# Design review: a nanobody against Devosia chlorophyllide reductase

The target was chlorophyllide reductase from Devosia, or possibly one domain of it: MRIGTALALSALMVLPVHAAPTTSTGRISVTQVMEMVDLARTDAKARNTIIAYLAGIGETAGMMVSEAVARGARPVNCTKSFNLSEDVAVAALKAGAPDGANWNETPATPLILADLFARAGCN

The starting binder was a nanobody (VHH): EVQLVESGGGQVETGGSLRLSCQASGSTSSIFVMAWFRQRPGKEREFVATIILLGGYITYGSSVKGRFTISRDNAKSTVYLQMNSLKPEDTAVYYCYAFSASGVSWGQGTQVTVSS

Backbone model:
Amino acid sequence: MRIGTALALSALMVLPVHAAPTTSTGRISVTQVMEMVDLARTDAKARNTIIAYLAGIGETAGMMVSEAVARGARPVNCTKSFNLSEDVAVAALKAGAPDGANWNETPATPLILADLFARAGCN
Amino acid sequence: EVQLVESGGGQVETGGSLRLSCQASGSTSSIFVMAWFRQRPGKEREFVATIILLGGYITYGSSVKGRFTISRDNAKSTVYLQMNSLKPEDTAVYYCYAFSASGVSWGQGTQVTVSS
Repeated sequence: MRIGTALALSALMVLPVHAAPTTSTGRISVTQVMEMVDLARTDAKARNTIIAYLAGIGETAGMMVSEAVARGARPVNCTKSFNLSEDVAVAALKAGAPDGANWNETPATPLILADLFARAGCN
Repeated sequence: EVQLVESGGGQVETGGSLRLSCQASGSTSSIFVMAWFRQRPGKEREFVATIILLGGYITYGSSVKGRFTISRDNAKSTVYLQMNSLKPEDTAVYYCYAFSASGVSWGQGTQVTVSS
């Protein structure tokens, strides 16, 4: 019977943050981001991963706003530059998804992005 | 700031339906999440449903998934909770929640009572 083996593998895996917690629609979940931020405190690979994720969001948002302005394609006006860090992202996720039991199904990126736009004074 | 006013609560029989409304006022253009929570008698406040206004992403608490539907009217800064197939366990005070540039706001709550 292989049931005991599966349990031992789960205990051994330490592990696989990436295995579980995308949303059912395939989006990066609040759980994935929160666990990666926690792991990043002690794990350089996790730190590089979360830095790349957050930089990607911030740089893309900034480039899209700049391109829209350059083309005269409003509706986005921002009065401040985008400033995104782990602490800003974690605060946005906790406030936007205050029930941790639902984090596996809550997409992280739109919460982080919406908070970023608000902090930048975008209309 | 943001102020939230819930309405639509009341008493209904098991299996019935109710529709809650939450109207936001104040700095509503800066709201990016609206949600419903509830507090059942003797329990802690628990998550019911959320809508992330950027992109329209919706999530539900496991106890209400399939029975409740959250929706919005962006023109009126209003969020709705359609509650179908109600059970006595759904008896609670239902609270509207908003997360905006000015922080977190809660409504005062509306009572829903489901009789057997």

The site combined a helical surface rich in small and nonpolar residues (target A92, A95, G96, P110, L111, L113, A114 and A118) with the loop prolines P98 and P107 and the polar residues R27, D99, N102, E105, T106 and D115. The nanobody met it with all three CDRs and with framework residues F37 and F47. Numbering is sequential along each chain and follows no antibody scheme.

All structures and outcomes here were computed, by predicting each complex and evaluating its interface, and none was measured. Each mutant was made from the working design, the best up to that point, and compared with it.

## F to D at position 32

In CDR1, F32 lay against target A114, D115 and A118. Replacing it with aspartate reduced predicted binding. The mutant could not be placed reliably on the target, so its contacts were unknown. Losing a nonpolar ring and bringing a negative charge near target D115 were both plausible causes.

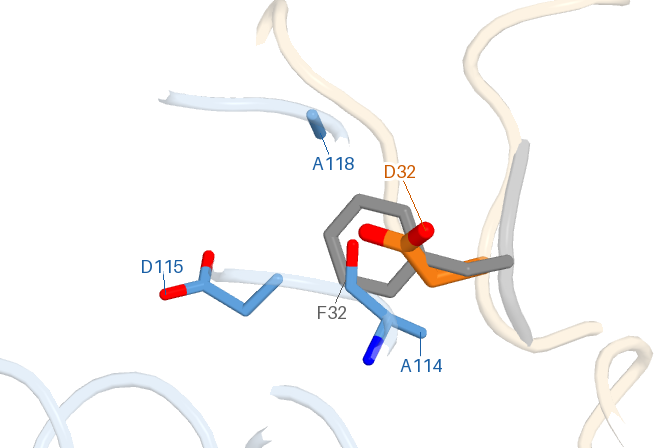
F to D at position 32, overlaid on the earlier design's pose, with the old side chain gray, the new one orange and target A114, D115 and A118 blue. Dashes in these pictures mark polar contacts in a single prediction; some don't hold up in repeat predictions, and the text doesn't count them.

## T to Y at position 59

T59 in CDR2 touched target E105. With tyrosine there, predicted binding was reduced. No dependable arrangement of the complex emerged, though the long, rigid ring may have been hard to fit where threonine had sat.

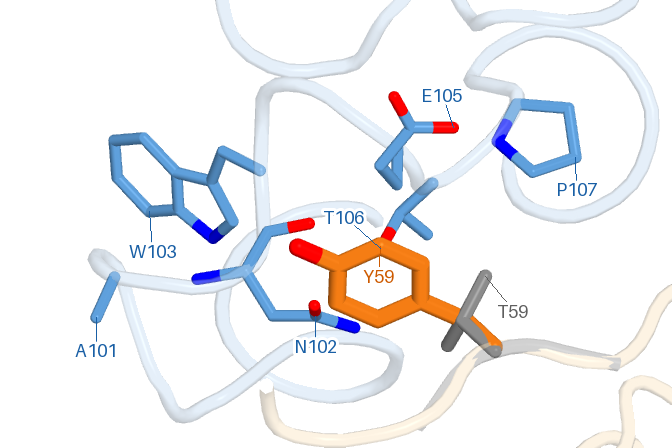
T to Y at position 59, overlaid on the earlier design's pose near target N102, E105, T106 and P107.

## Y to L at position 57

Y57 in CDR2 formed a hydrogen bond with target R27 and rested against R27, P107 and P110. The leucine replacement reduced predicted binding and left the binder's position uncertain. Leucine offers neither a hydroxyl for the arginine nor a flat face for the prolines, and either loss could have mattered.

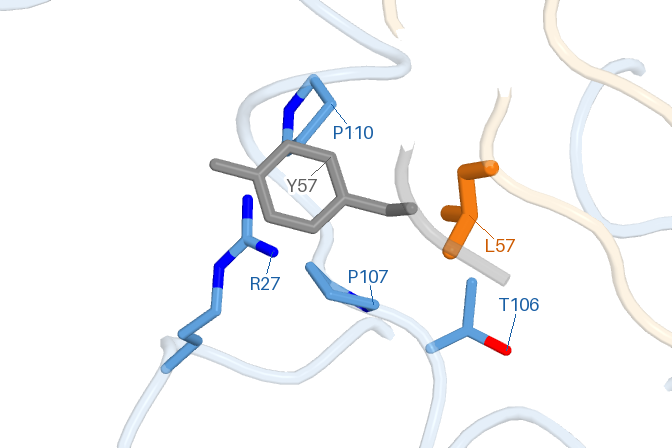
Y to L at position 57, with target R27, T106, P107 and P110.

## T to L at position 59

Binder T59, whose contact was target E105, was next changed to leucine. Predicted binding improved, and this mutant became the working design. L59 reached both target E105 and T106, probably because a longer aliphatic side chain could cover more of their carbon atoms. Elsewhere, binder F37 gained contact with target D99 and binder V104 with target A95, suggesting a small adjustment across the interface.

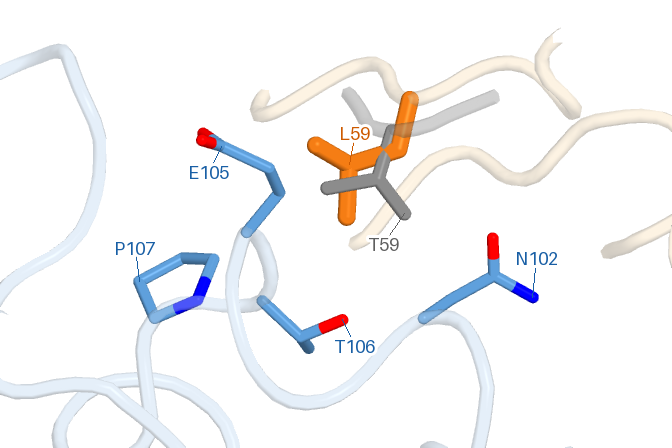
T to L at position 59, beside target N102, E105, T106 and P107.

## L to P at position 54

L54 in CDR2 covered a nonpolar patch made of target P110, L113 and A114. Proline in its place reduced predicted binding. It only grazed P110 and A114, while binder F32 lost target A118, binder F37 lost target D99, and a backbone hydrogen bond between binder F47 and target D99 disappeared. Proline's short reach and constrained backbone may have both uncovered the patch and shifted the binder.

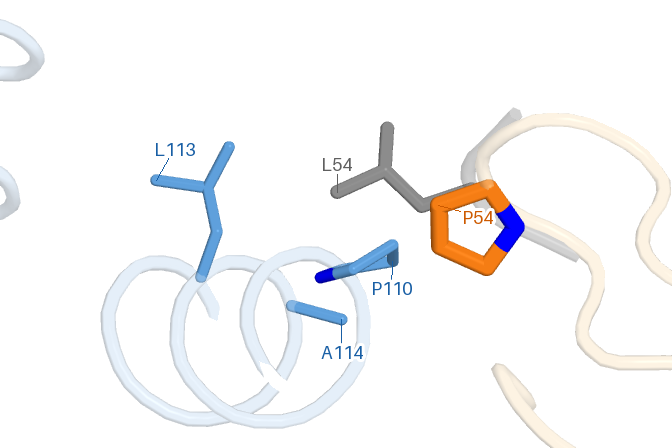
L to P at position 54, with target P110, L113 and A114.

## V to T at position 104

V104 in CDR3 sat against target A95. Exchanging it for threonine improved predicted binding, and the replacement was carried forward alongside L59. T104 still touched A95, and binder I52 gained contact with target P110. Threonine has nearly the shape of valine, with a hydroxyl in place of one methyl, but no new hydrogen bond to the target appeared. The contacts did not clearly explain the gain.

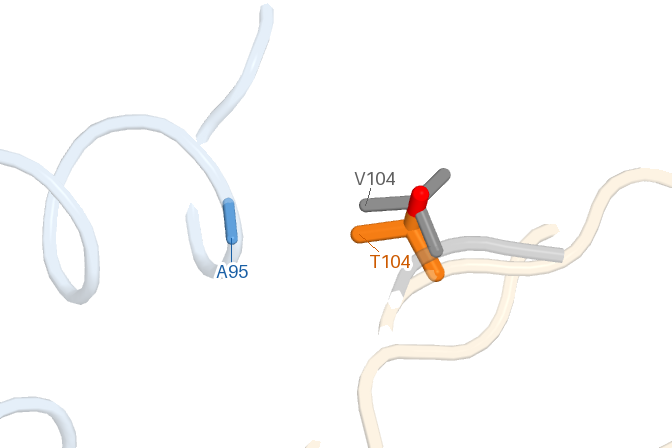
V to T at position 104, next to target A95.

## F to W at position 99

In the working design, F99 of CDR3 contacted target A92, A95, G96 and D115. Tryptophan improved predicted binding and joined L59 and T104 in the working design. It kept all those contacts and added target L111. Alanine and glycine leave a helix surface open to a broad ring, and the larger indole probably spanned that surface more fully.

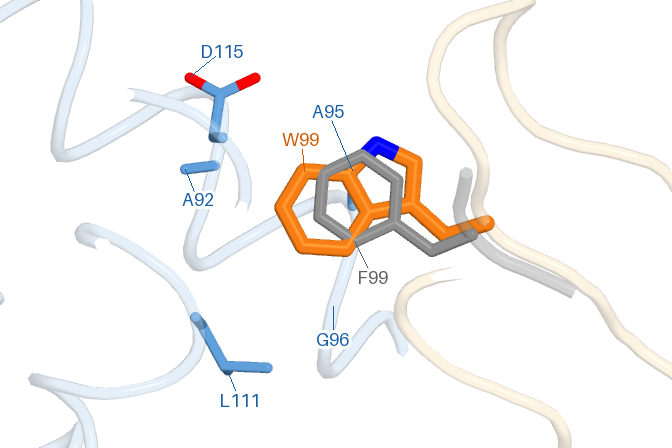
F to W at position 99, among target A92, A95, G96, L111 and D115.

## V to A at position 33

V33 in CDR1 made only glancing contact with target G96 and L111. When it was shortened to alanine, predicted binding was greatly reduced. A33 had no consistent contact with the target, and binder I52 lost target P110. Such small contact changes hardly accounted for the effect. Valine may have supported the neighboring binder loops or filled space beneath the interface.

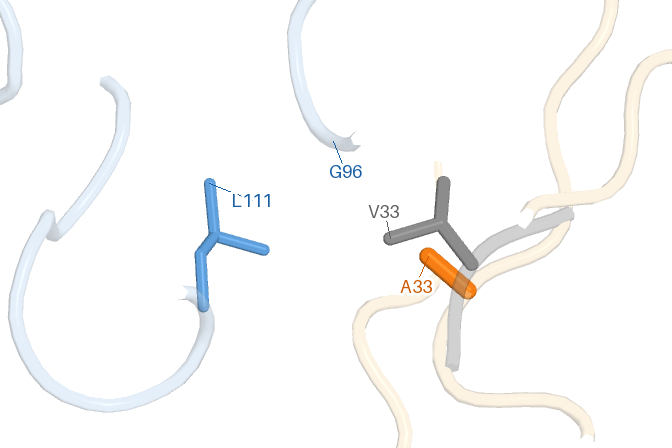
V to A at position 33, with target G96 and L111.

## F to W at position 32

Binder F32, still against target A114, D115 and A118, was enlarged to tryptophan. This sharply reduced predicted binding. W32 retained A114 and A118 but no longer touched D115. The indole may have been too bulky to settle against this part of the helix, although the contacts alone did not establish that.

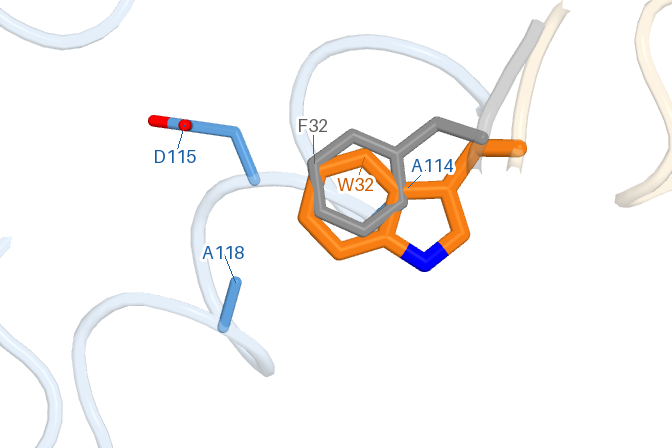
F to W at position 32, facing target A114, D115 and A118.

## W to I at position 99

Binder W99 spanned target A92, A95, G96, L111 and D115. The isoleucine mutant showed a large reduction in predicted binding, and no trustworthy model of its complex was obtained. A compact, branched side chain probably could not cover the area that the indole had.

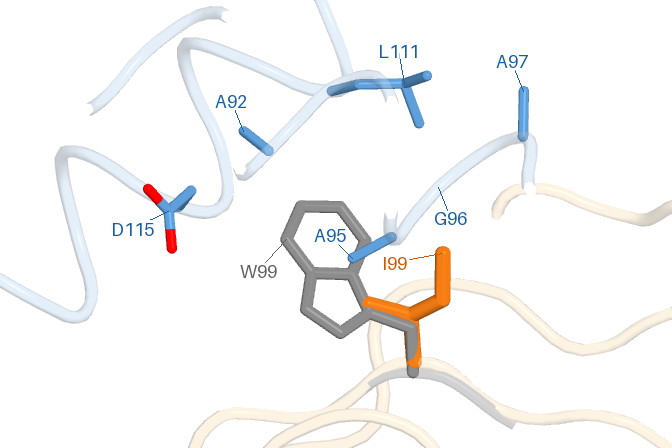
W to I at position 99, overlaid on the earlier design's pose near target A92, A95, G96, L111 and D115.

## W to Y at position 99

Tyrosine was then tried in place of binder W99, which touched target A92, A95, G96, L111 and D115. Predicted binding was strongly reduced. Y99 formed a hydrogen bond with D115 but otherwise lay only against A95. The hydroxyl may have drawn the ring toward the aspartate, and the bond apparently did not repay the lost packing.

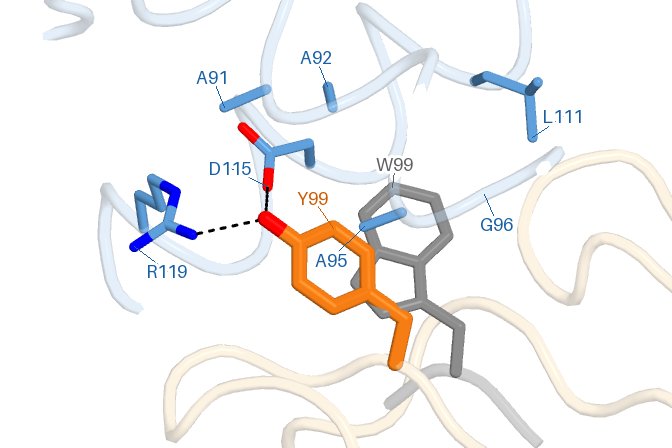
W to Y at position 99, with target residues including A92, A95, G96, L111 and D115.

## W to M at position 99

The next mutant put methionine where binder W99 had bridged from target A92, A95 and G96 to L111 and D115. It reduced predicted binding by a wide margin. The modelled placement was too uncertain to assign contacts. Methionine is nonpolar but narrow and flexible, so hydrophobic character alone seemed insufficient here.

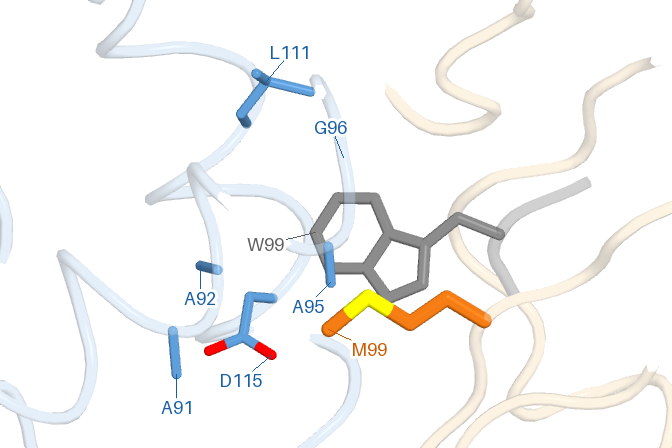
W to M at position 99, near target A92, A95, G96, L111 and D115.

## W to V at position 99

Valine also replaced binder W99 over the same patch of target A92, A95, G96, L111 and D115. Predicted binding was reduced, and tryptophan stayed. V99 reached only A95, as might be expected of so small a side chain, while binder A101 picked up target A118. That contact may have softened the loss, but it was unclear why valine cost less than isoleucine, tyrosine or methionine.

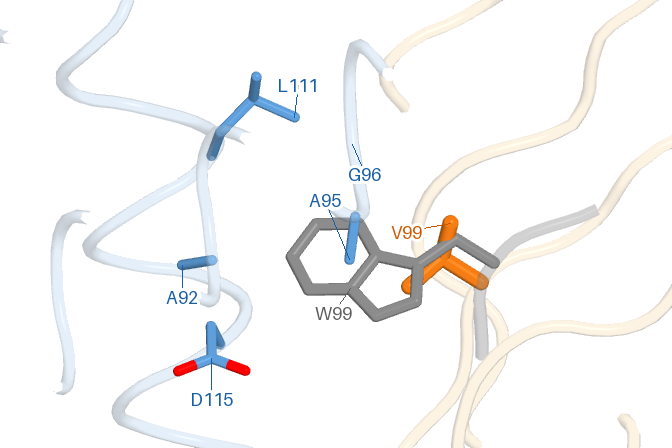
W to V at position 99, with target A92, A95, G96, L111 and D115.

## F to Y at position 32

This replacement added a hydroxyl to binder F32, the ring lying on target A114, D115 and A118. The result was reduced predicted binding. Y32 kept the two alanines and lost D115. The hydroxyl found no hydrogen-bond partner on the target, so it may have added length and polarity with nothing in return.

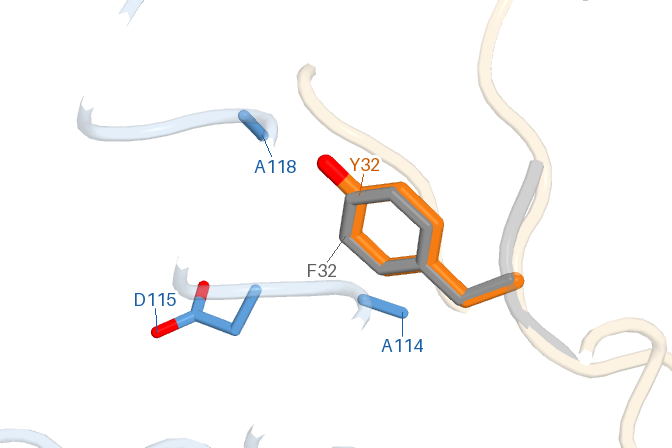
F to Y at position 32, beside target A114, D115 and A118.

## V to Q at position 33

Binder V33, which brushed target G96 and L111, was changed to glutamine. A large reduction in predicted binding followed. Q33 pressed against G96 and formed a hydrogen bond with its backbone, but binder F32 lost target D115 and binder L54 lost target A114. The longer polar side chain may have displaced its neighbors. Together with the alanine result, this suggested a space closely suited to valine.

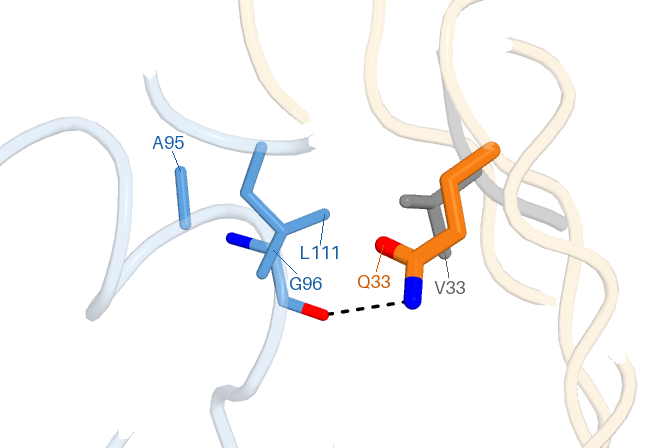
V to Q at position 33, with target A95, G96 and L111.

## F to L at position 32

Leucine took the place of binder F32 against target A114, D115 and A118. Predicted binding was essentially unchanged, and the working design kept phenylalanine. L32 held A114 and A118 without D115, and binder I52 lost target P110.

Tryptophan and tyrosine had kept the same alanine contacts, so losing D115 could not by itself explain their results. A moderately sized nonpolar group seemed to matter more than an aromatic ring. The contact between I52 and P110 also looked dispensable, which weakened it as an explanation for the results at binder positions 33 and 104.

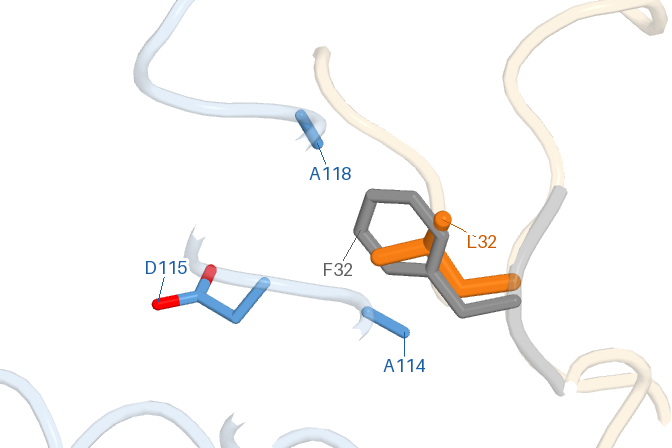
F to L at position 32, against target A114, D115 and A118.

## L to A at position 59

Binder L59 lay across target E105 and T106. Trimming it to alanine reduced predicted binding, so leucine was retained. A59 made only faint contact with target N102 and E105. Considered with threonine and tyrosine, it suggested that this position needed enough length to reach T106 without the bulk of a ring.

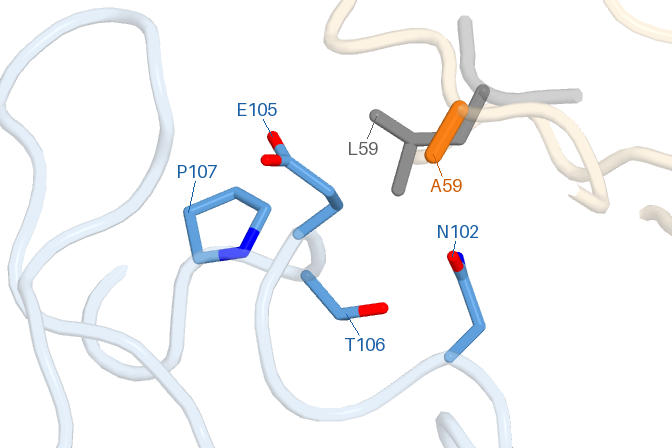
L to A at position 59, with target N102, E105, T106 and P107.

## The final design

The best design overall carried T to L at position 59, V to T at position 104 and F to W at position 99. Its predicted binding was greatly improved over the start, and its interface was modelled with confidence.

Its sequence was: EVQLVESGGGQVETGGSLRLSCQASGSTSSIFVMAWFRQRPGKEREFVATIILLGGYILYGSSVKGRFTISRDNAKSTVYLQMNSLKPEDTAVYYCYAWSASGTSWGQGTQVTVSS

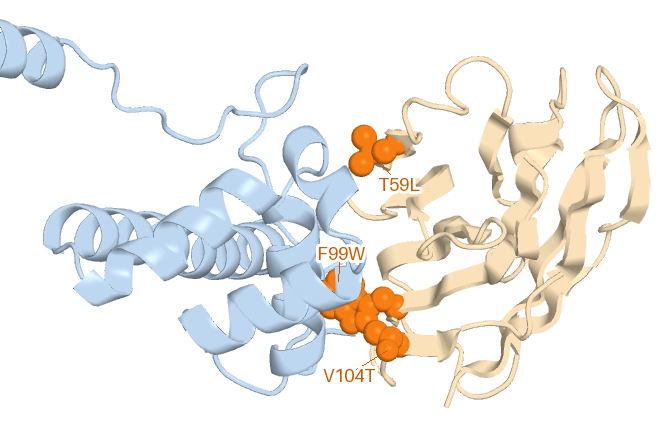
The whole final complex, with the target pale blue, the binder pale orange and the side chains that differ from the start as orange spheres.

## What this target wanted from a binder

The predictions favored nonpolar side chains sized to each part of the site. At binder position 99 they favored tryptophan, spread across target A92, A95 and G96 and reaching L111 and D115. Position 32 suited phenylalanine or leucine over target A114 and A118, and position 33 suited valine despite its slight direct contact. In CDR2, the preferred residues were leucine at 54 for target P110, L113 and A114, tyrosine at 57 for target R27, P107 and P110, and leucine at 59 for target E105 and T106. Threonine was favored over valine at binder position 104, for reasons that remained unclear.

Binder F37 and F47 against the target stretch from P98 to N102, I52 against target P107, P110 and L111, and Y97 with its hydrogen bond to the backbone of target A95 completed the interface. These were never replaced, so their preferences went untested.

The predictions argued against aliphatic residues, methionine or tyrosine at binder position 99, and against aspartate, tyrosine or tryptophan at 32. They also disfavored alanine or glutamine at 33, proline at 54, leucine at 57, and tyrosine or alanine at 59. Where a replacement gained a hydrogen bond but gave up packing, as with Y99 and Q33, they strongly favored keeping the packing.